Designing a minibinder against a DUF4274 domain-containing protein from Gemmata

Target sequence: MDAARLHEWVATYNWDDGLAPVWAIAEWPRTEFATALLIYWRLGGPWLEGDAAPGNAHAVRLQAVVRERLLVGFYLRGASRYDPAAEMTRVQLHQFRKAGVPEVLLLACGPEAEPGAAPDTAG

Starting binder sequence: NVEEEEEEAILRQIRAVFDLIRLFLSSGDATPEDIEWLRSILRRVQNFIAEARKNGNAAFFFLLFFRRR

This is the structural model for those sequences.
């Protein structure tokens, strides 16, 4: 399975069709970080955590799993790209930062961000 | 019509899962680990169908489908 094809599949998936395939993707060990971050934001991002509506219970549960995995580094950093800025305004970004939303959930990921290559242990 | 909407939601989700499986199979590079992951997805779909037919309650199916983390 090509991770880039999976990312594109998630990006074009009609979420009105249900969350079952999204759970499968979130649990796949080769899902890239960018794909999981896209899922987090499509589930409502930080706004979902404050939503107690009964109809959101399944989305809240899935998002909690995805968020925890994003925060602990479960997903691989690969070639897929995703920028959460598409999901929010600059004012909302500022508000999320003041509310304590972890930066890793707010920042773009993927090759465009030119990952600072960590030196090998020997350099 | 509520039952029809619930049946349509079940069918849409089953179709979406099969589309994902089809995407996996079209790549031709599945590892043994990927194949085992696909088998777990198929088991969940089979259980979903069996529970939906037995109980007629699509609303609880998501909880049953994902109760194992």
């Amino acid at each position: 399975m090509d991770a880039a094809r999976l990312h594109e599949w998630v990006a074009t998936y009609n979420w009105d069709d249900g969350l079952a395939p999204v759970w499968a993707i979130a649990e796949w060990p080769r899902t890239e970080f960018a794909t999981a971050l896209l899922i987090y934001w499509r589930l409502g991002g930080p706004w979902l955590e404050g939503d107690a509506a009964p109809g959101n219970a399944h989305a809240v549960r899935l998002q909690a799993v995805v968020r925890e995995r994003l925060l602990v580094g479960f997903y691989l950093r690969g070639a897929s790209r995703y920028d959460p800025a598409a999901e929010m305004t600059r004012v909302q970004l500022h508000q999320f930062r003041k509310a304590g939303v972890p930066e890793v959930l707010l920042l773009a990921c993927g090759p465009e961000a030119e990952p600072g290559a960590a030196p090998d242990t020997a350099g | 019509n509520v039952e029809e909407e619930e049946e349509e939601a079940i069918l849409r989700q089953i179709r979406a899962v099969f589309d994902l499986i089809r995407l996996f199979l079209s790549s031709g590079d599945a590892t043994p680990e990927d194949i085992e992951w696909l088998r777990s997805i198929l088991r969940r779909v089979q259980n979903f169908i069996a529970e939906a037919r037995k109980n007629g309650n699509a609303a609880f199916f998501f909880l049953l489908f994902f109760r194992r983390r």

All structures and binding effects described here are computed predictions rather than measurements.

Q: Is F62->W, in the binder's third helix, predicted to leave it binding the target better or worse than the starting design?

A: Neither; predicted binding is about equal. No reliable bound arrangement emerges with either aromatic side chain, so there are no contacts to compare. The starting design remains the current lead.

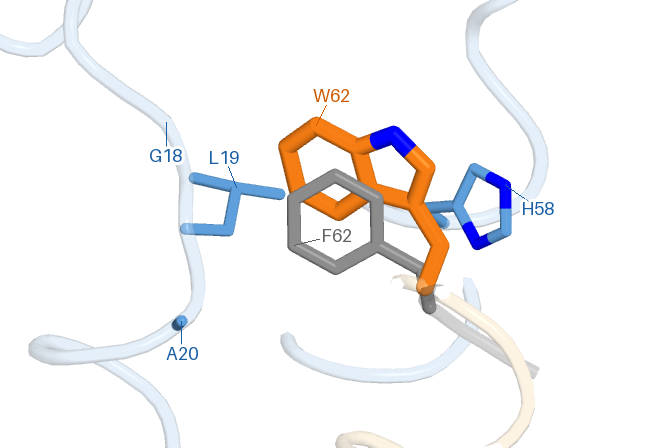
Binder substitution F62->W, with the old side chain in gray, the new in orange, and target G18, L19, A20 and H58 in blue. Only one of the repeated predictions is pictured each time, with dashes for its possible hydrogen bonds; the discussion ignores those that don't recur across predictions.

Q: Does Q13->Y, in the binder's first helix, do anything to predicted binding?

A: Yes, it is predicted to weaken it, and is dropped. A flexible amide becomes a bulky aromatic ring, but neither design docks convincingly, so contacts cannot explain the decline.

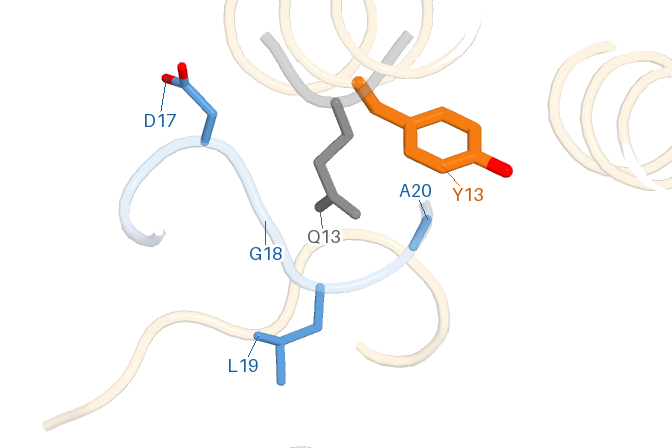
Q13->Y with target D17, G18, L19 and A20.

Q: Does S26->Y, also in the first helix, favour or disfavour modelled binding?

A: Neither, it seems. The hydroxyl now sits on a much larger side chain, yet the binder's placement stays uncertain. The current lead stands.

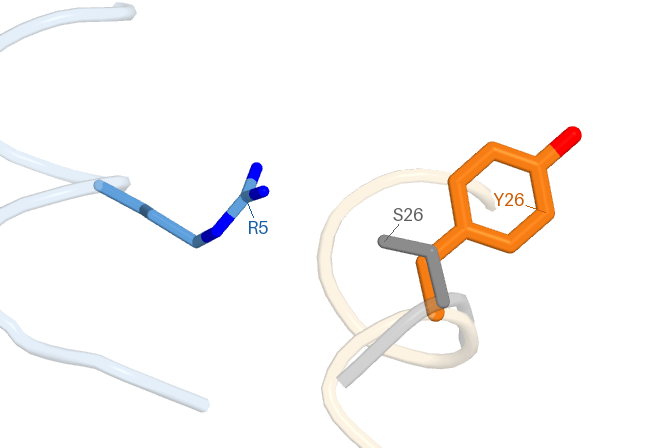
S26->Y with target R5.

Q: Is predicted binding better or worse with R12->K/R69->Q, in the first helix and the terminal loop?

A: About the same. The first substitution keeps a positive charge and the second removes one. The binder still has no dependable position on the target, and neither is kept.

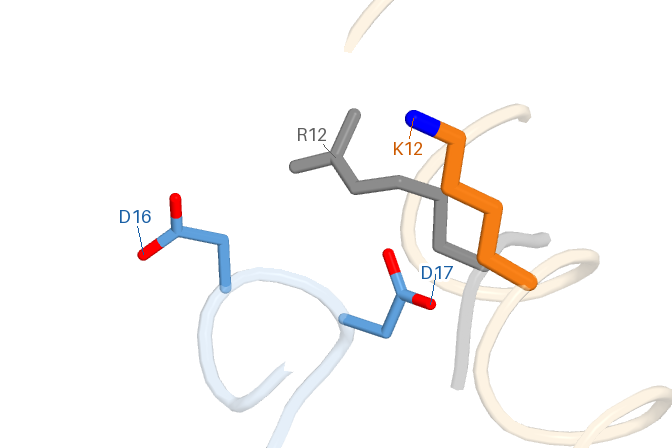
R12->K with target D16 and D17.

Q: Does F62->M/R69->N, in the third helix and the terminal loop, affect computed binding at all?

A: Not really. Trading a ring for a flexible hydrophobic chain, and a charge for a small amide, leaves the binding mode unresolved. The starting design is still the current lead.

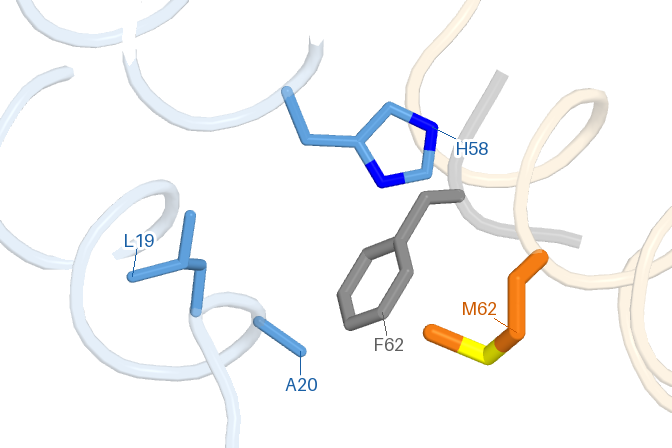
F62->M with target L19, A20 and H58.

Q: Does F24->V/E33->D, in the first and second helices, favour or disfavour predicted binding?

A: It favours it, and this variant becomes the current lead. A defined complex appears, with binder V24 against target M1 and W28, and binder D33 against target P29. Both side chains are smaller than before, which may let the helices settle onto the target, but neither can be credited alone.

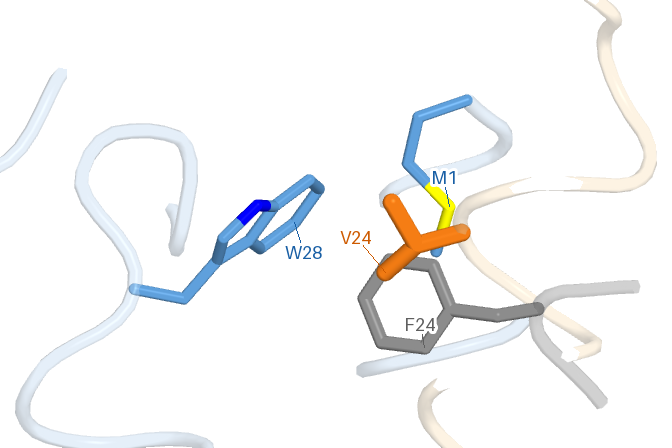
F24->V with target M1 and W28.

Q: Does W37->L, in the second helix, leave modelled binding better or worse than in the current lead?

A: Better, so it is carried forward. Binder W37 lies against target A24, E27, W28 and P29 and hydrogen-bonds to the A24 backbone. Leucine keeps only the packing against A24 and W28, and the binder shifts. Binder A16 moves from target P21 to Y13, while binder D33 gains packing and a backbone hydrogen bond with target W28. Binder Q13 loses a hydrogen bond to the target D17 backbone, and binder V24 leaves target W28. The smaller side chain probably allows a better overall seating.

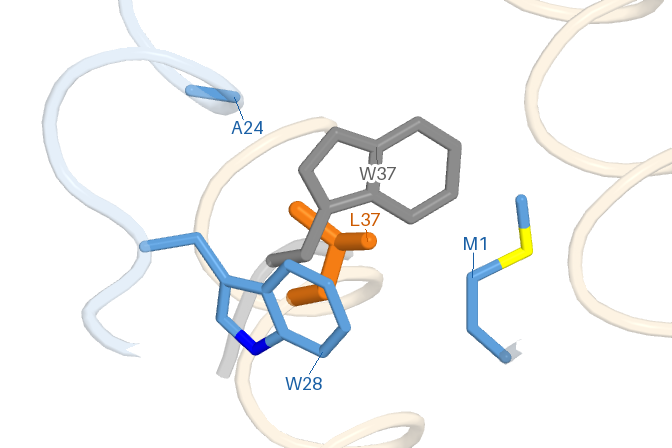
W37->L with target M1, A24 and W28, the old binder overlaid on the new pose.

Q: Does S40->R, in the second helix, make any difference to predicted binding?

A: Yes, it is predicted to weaken it, so serine stays. Binder S40 rests against target A24. Arginine keeps that contact and adds packing and a salt bridge with target E27, so the contacts do not explain the loss. One possibility is competition with binder R44, which already pairs with that glutamate.

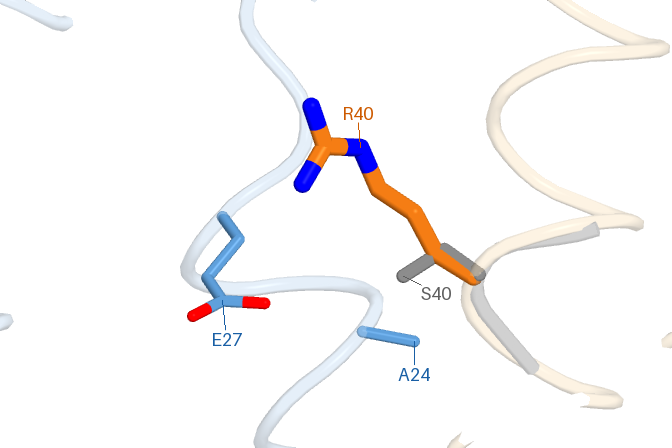
S40->R with target A24 and E27.

Q: Does Q13->N/L20->Y, both in the first helix, favour or disfavour computed binding?

A: It strongly disfavours it and is discarded. In the current lead, binder Q13 touches target G18 and A20 and hydrogen-bonds to the backbone of target L19 and A20. Binder L20 nestles among target W9, P21 and I25. The variant cannot be placed reliably. Shorter reach at position 13, extra bulk at 20, or both could be responsible.

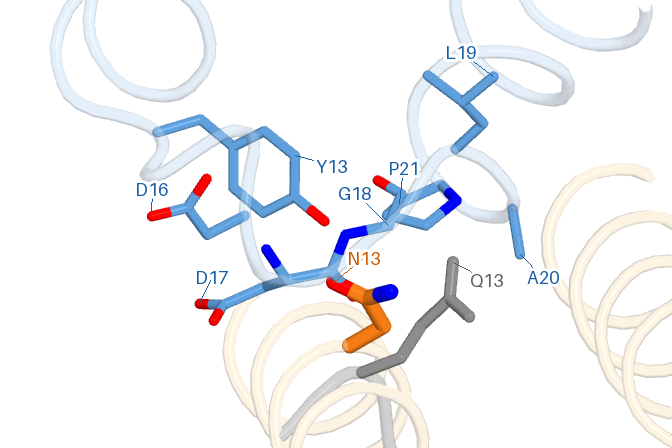
Q13->N, overlaid on the earlier design's pose, with target Y13 and D16 through P21.

Q: Is the binder expected to bind better or worse with L37->I/R44->M, both in the second helix?

A: Far worse, and the current lead stands. Binder L37 contacts target A24 and W28, while binder R44 lies against target W23 and forms a salt bridge with E27. With the branching moved at 37 and the charge removed at 44, the complex is no longer well defined. The two effects cannot be separated here.

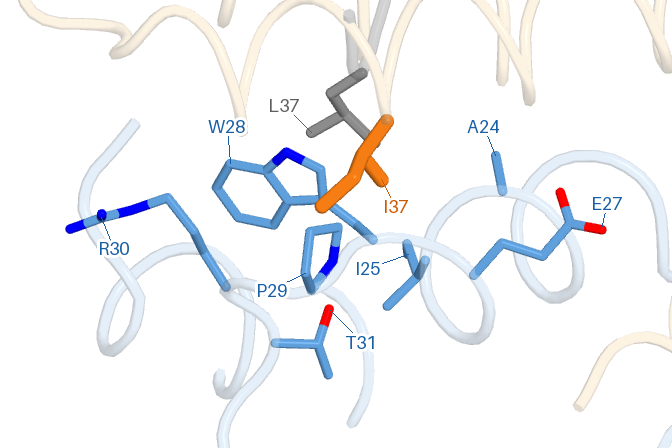
L37->I, overlaid on the earlier design's pose, with target A24, I25 and E27 through T31.

Q: Does L37->V alone do anything to modelled binding?

A: Yes, it is predicted to weaken it greatly, so leucine stays. With valine, the binder has no trustworthy docked position. Valine is shorter, branches next to the backbone and is less suited to a helix, so it may fail to span target A24 and W28. Leucine fares better than both tryptophan and valine, suggesting a need for a particular size and shape.

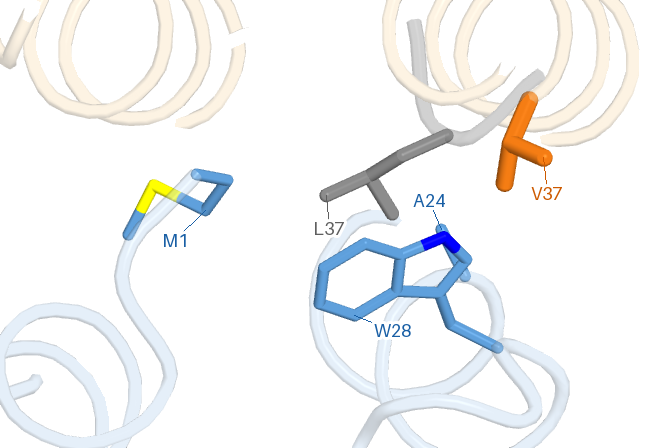
L37->V, overlaid on the earlier design's pose, with target M1, A24 and W28.

Q: Does R15->L/R44->Y, in the first and second helices, favour or disfavour predicted binding?

A: It favours it, and both substitutions enter the current lead. Binder position 15 makes no lasting target contact as either residue. At binder position 44, tyrosine replaces the salt bridge to target E27 with a hydrogen bond, and extends the packing from target W23 to A20, A24 and E27 as well. A broad ring with a polar tip plausibly suits this hydrophobic patch with an acidic edge, though binder L15 could contribute indirectly.

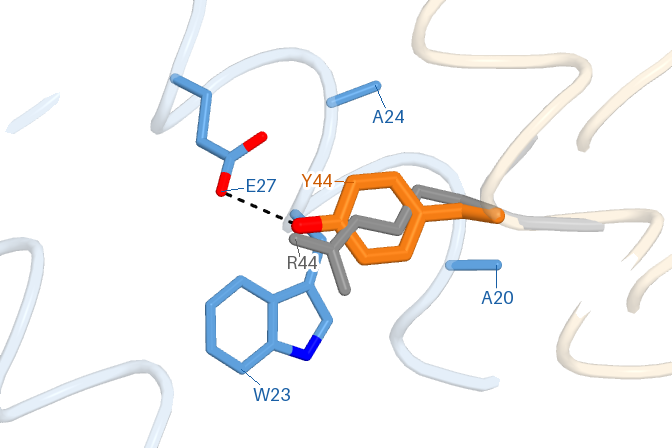
R44->Y with target A20, W23, A24 and E27.

Q: Does Q13->N by itself leave predicted binding better or worse?

A: Far worse, so glutamine is retained. Binder N13 still touches target D17 and G18, and its backbone hydrogen-bonds to that of D17. However, glutamine's hydrogen bonds to the backbone of target L19 and A20 disappear, and binder positions 13 and 44 both lose their packing against target A20. Asparagine has the same amide on a chain one carbon shorter, so reach is the likely problem.

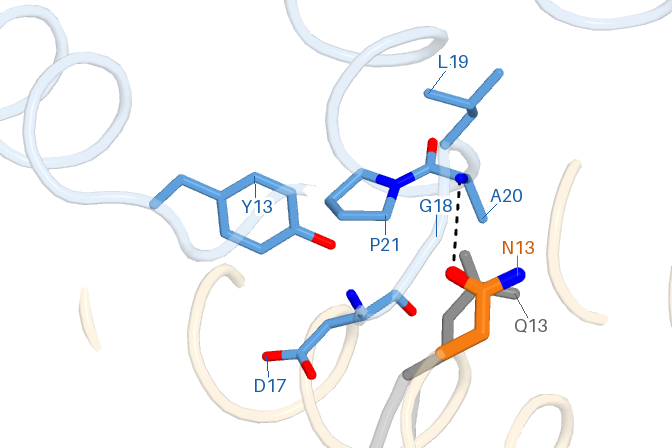
Q13->N with target Y13 and D17 through P21.

Q: Does L20->V, in the first helix, have any effect on computed binding?

A: Yes, computed binding is much weaker, and the substitution is dropped. Binder L20 fits against the hydrophobic cluster of target W9, P21 and I25, whereas the valine variant finds no clear seat. Valine probably leaves that space underfilled. The earlier tyrosine variant hints that larger is no remedy, although it also carries Q13->N, which is damaging alone.

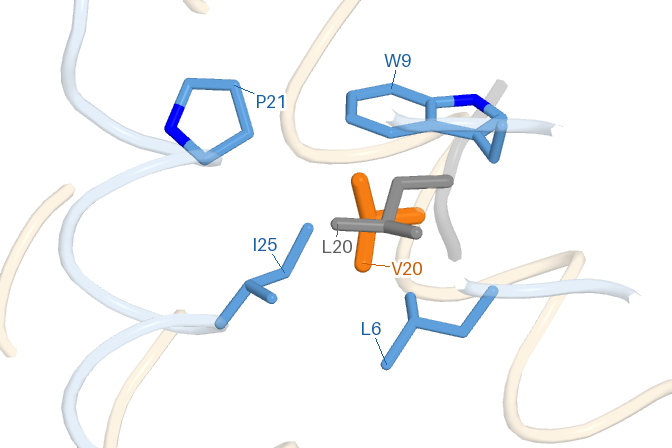
L20->V with target L6, W9, P21 and I25.

Q: Does S26->Q/D34->Q, in the first and second helices, favour or disfavour modelled binding?

A: It disfavours it heavily and is not kept. Binder S26 hydrogen-bonds to target R5, which glutamine only grazes. Binder Q34 preserves aspartate's packing against target M1 and its hydrogen bond to that residue's backbone, and binder S27 gains a bond to the same backbone. Losing the R5 bond, or the negative charge near the target's amino terminus, may matter, but these modest contact changes do not fully explain so large a drop.

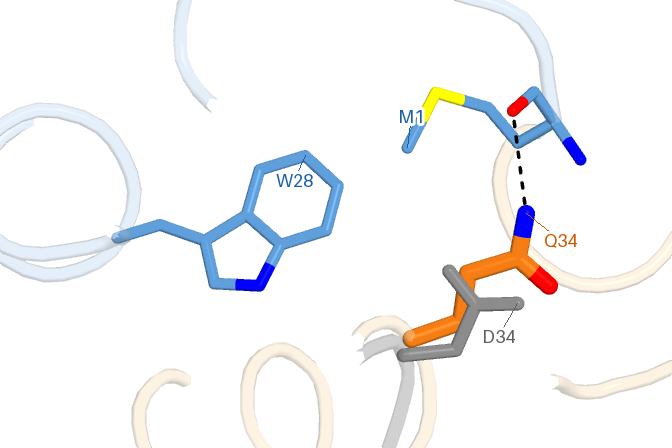
D34->Q with target M1 and W28.

Q: Is predicted binding better or worse with D33->M/D34->M, in the second helix?

A: Far worse, so both aspartates stay. Binder D33 sits against target W28 and R30, with a backbone hydrogen bond to the former and a salt bridge to the latter. Binder D34 hydrogen-bonds to the target M1 backbone. With methionines, the bound arrangement becomes uncertain. Loss of charge and side-chain hydrogen bonding is a likely cause, though each position's share is unknown.

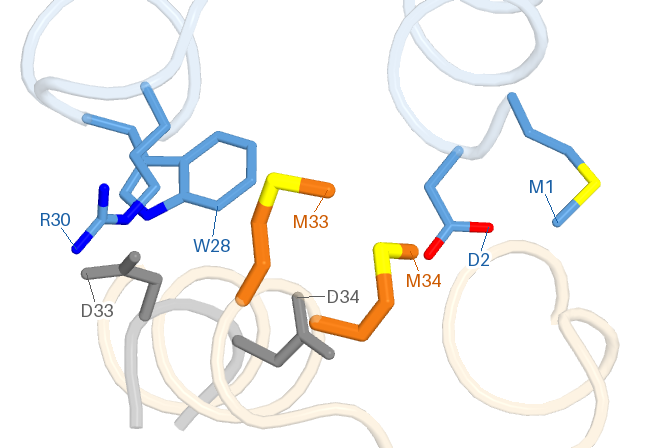
D33->M/D34->M with target M1, D2, W28 and R30.

Q: Does V17->L, in the first helix, do anything to predicted binding?

A: Yes, it is predicted to strengthen it, and is kept. Binder V17 touches only target P21, while leucine also reaches A20. Elsewhere, binder L23 gains contact with target L6, and binder F48 with target A20. Binder S40 and I41 leave target A24, and binder Y44 stops packing against target E27 but keeps its hydrogen bond. The added hydrophobic coverage appears to outweigh those losses.

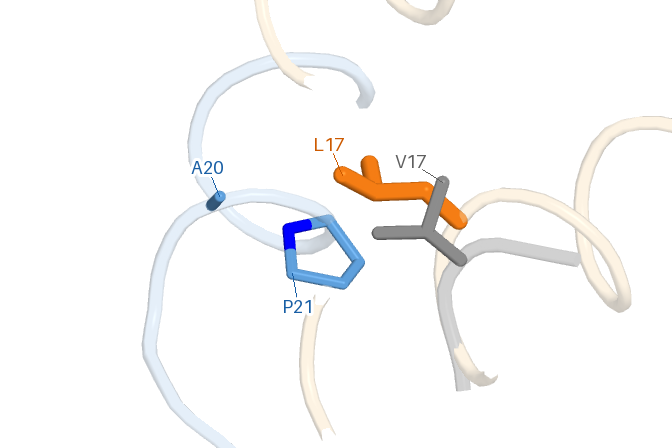
V17->L with target A20 and P21.

The best design overall carries R15->L/V17->L/F24->V/E33->D/W37->L/R44->Y. It is predicted to bind far better than the starting design, and its modelled interface is well defined.

Final binder sequence: NVEEEEEEAILRQILALFDLIRLVLSSGDATPDDIELLRSILRYVQNFIAEARKNGNAAFFFLLFFRRR

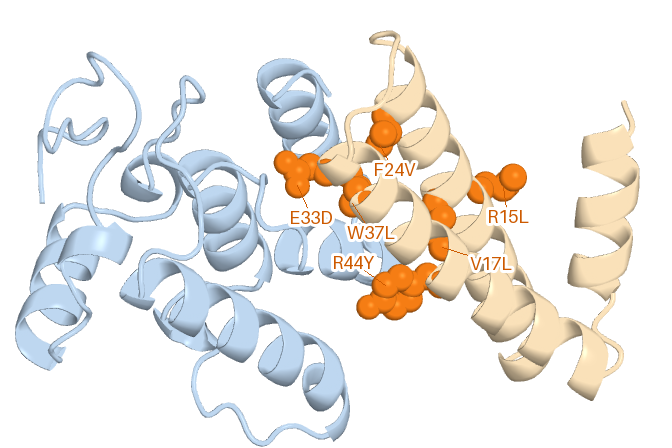
The whole final complex, with the target in pale blue, the binder in pale orange and side chains that differ from the start as orange spheres.

The predictions favour a binder whose first two helices present well-fitted hydrophobic side chains. Leucine is preferred at binder position 17 against target A20 and P21, at 20 against target W9, P21 and I25, and at 37 against target A24 and W28. Binder L23 and V24 extend this surface to target M1. Tyrosine at binder position 44, tested only alongside another substitution, covers target A20, W23 and A24 while hydrogen-bonding to E27.

They also favour precisely placed polar groups: glutamine at binder position 13, long enough to reach the target A20 backbone, and the aspartate pair at 33 and 34, facing target R30 and M1. Binder D19 hydrogen-bonds to target W9, although no variant tests it.

The predictions argue against valine at the leucine positions 17, 20 and 37, tryptophan at 37, asparagine or tyrosine at 13, and making both 33 and 34 hydrophobic. They also disfavour glutamines at 26 and 34 together, and arginine at 40, where an added salt bridge still comes with weaker predicted binding.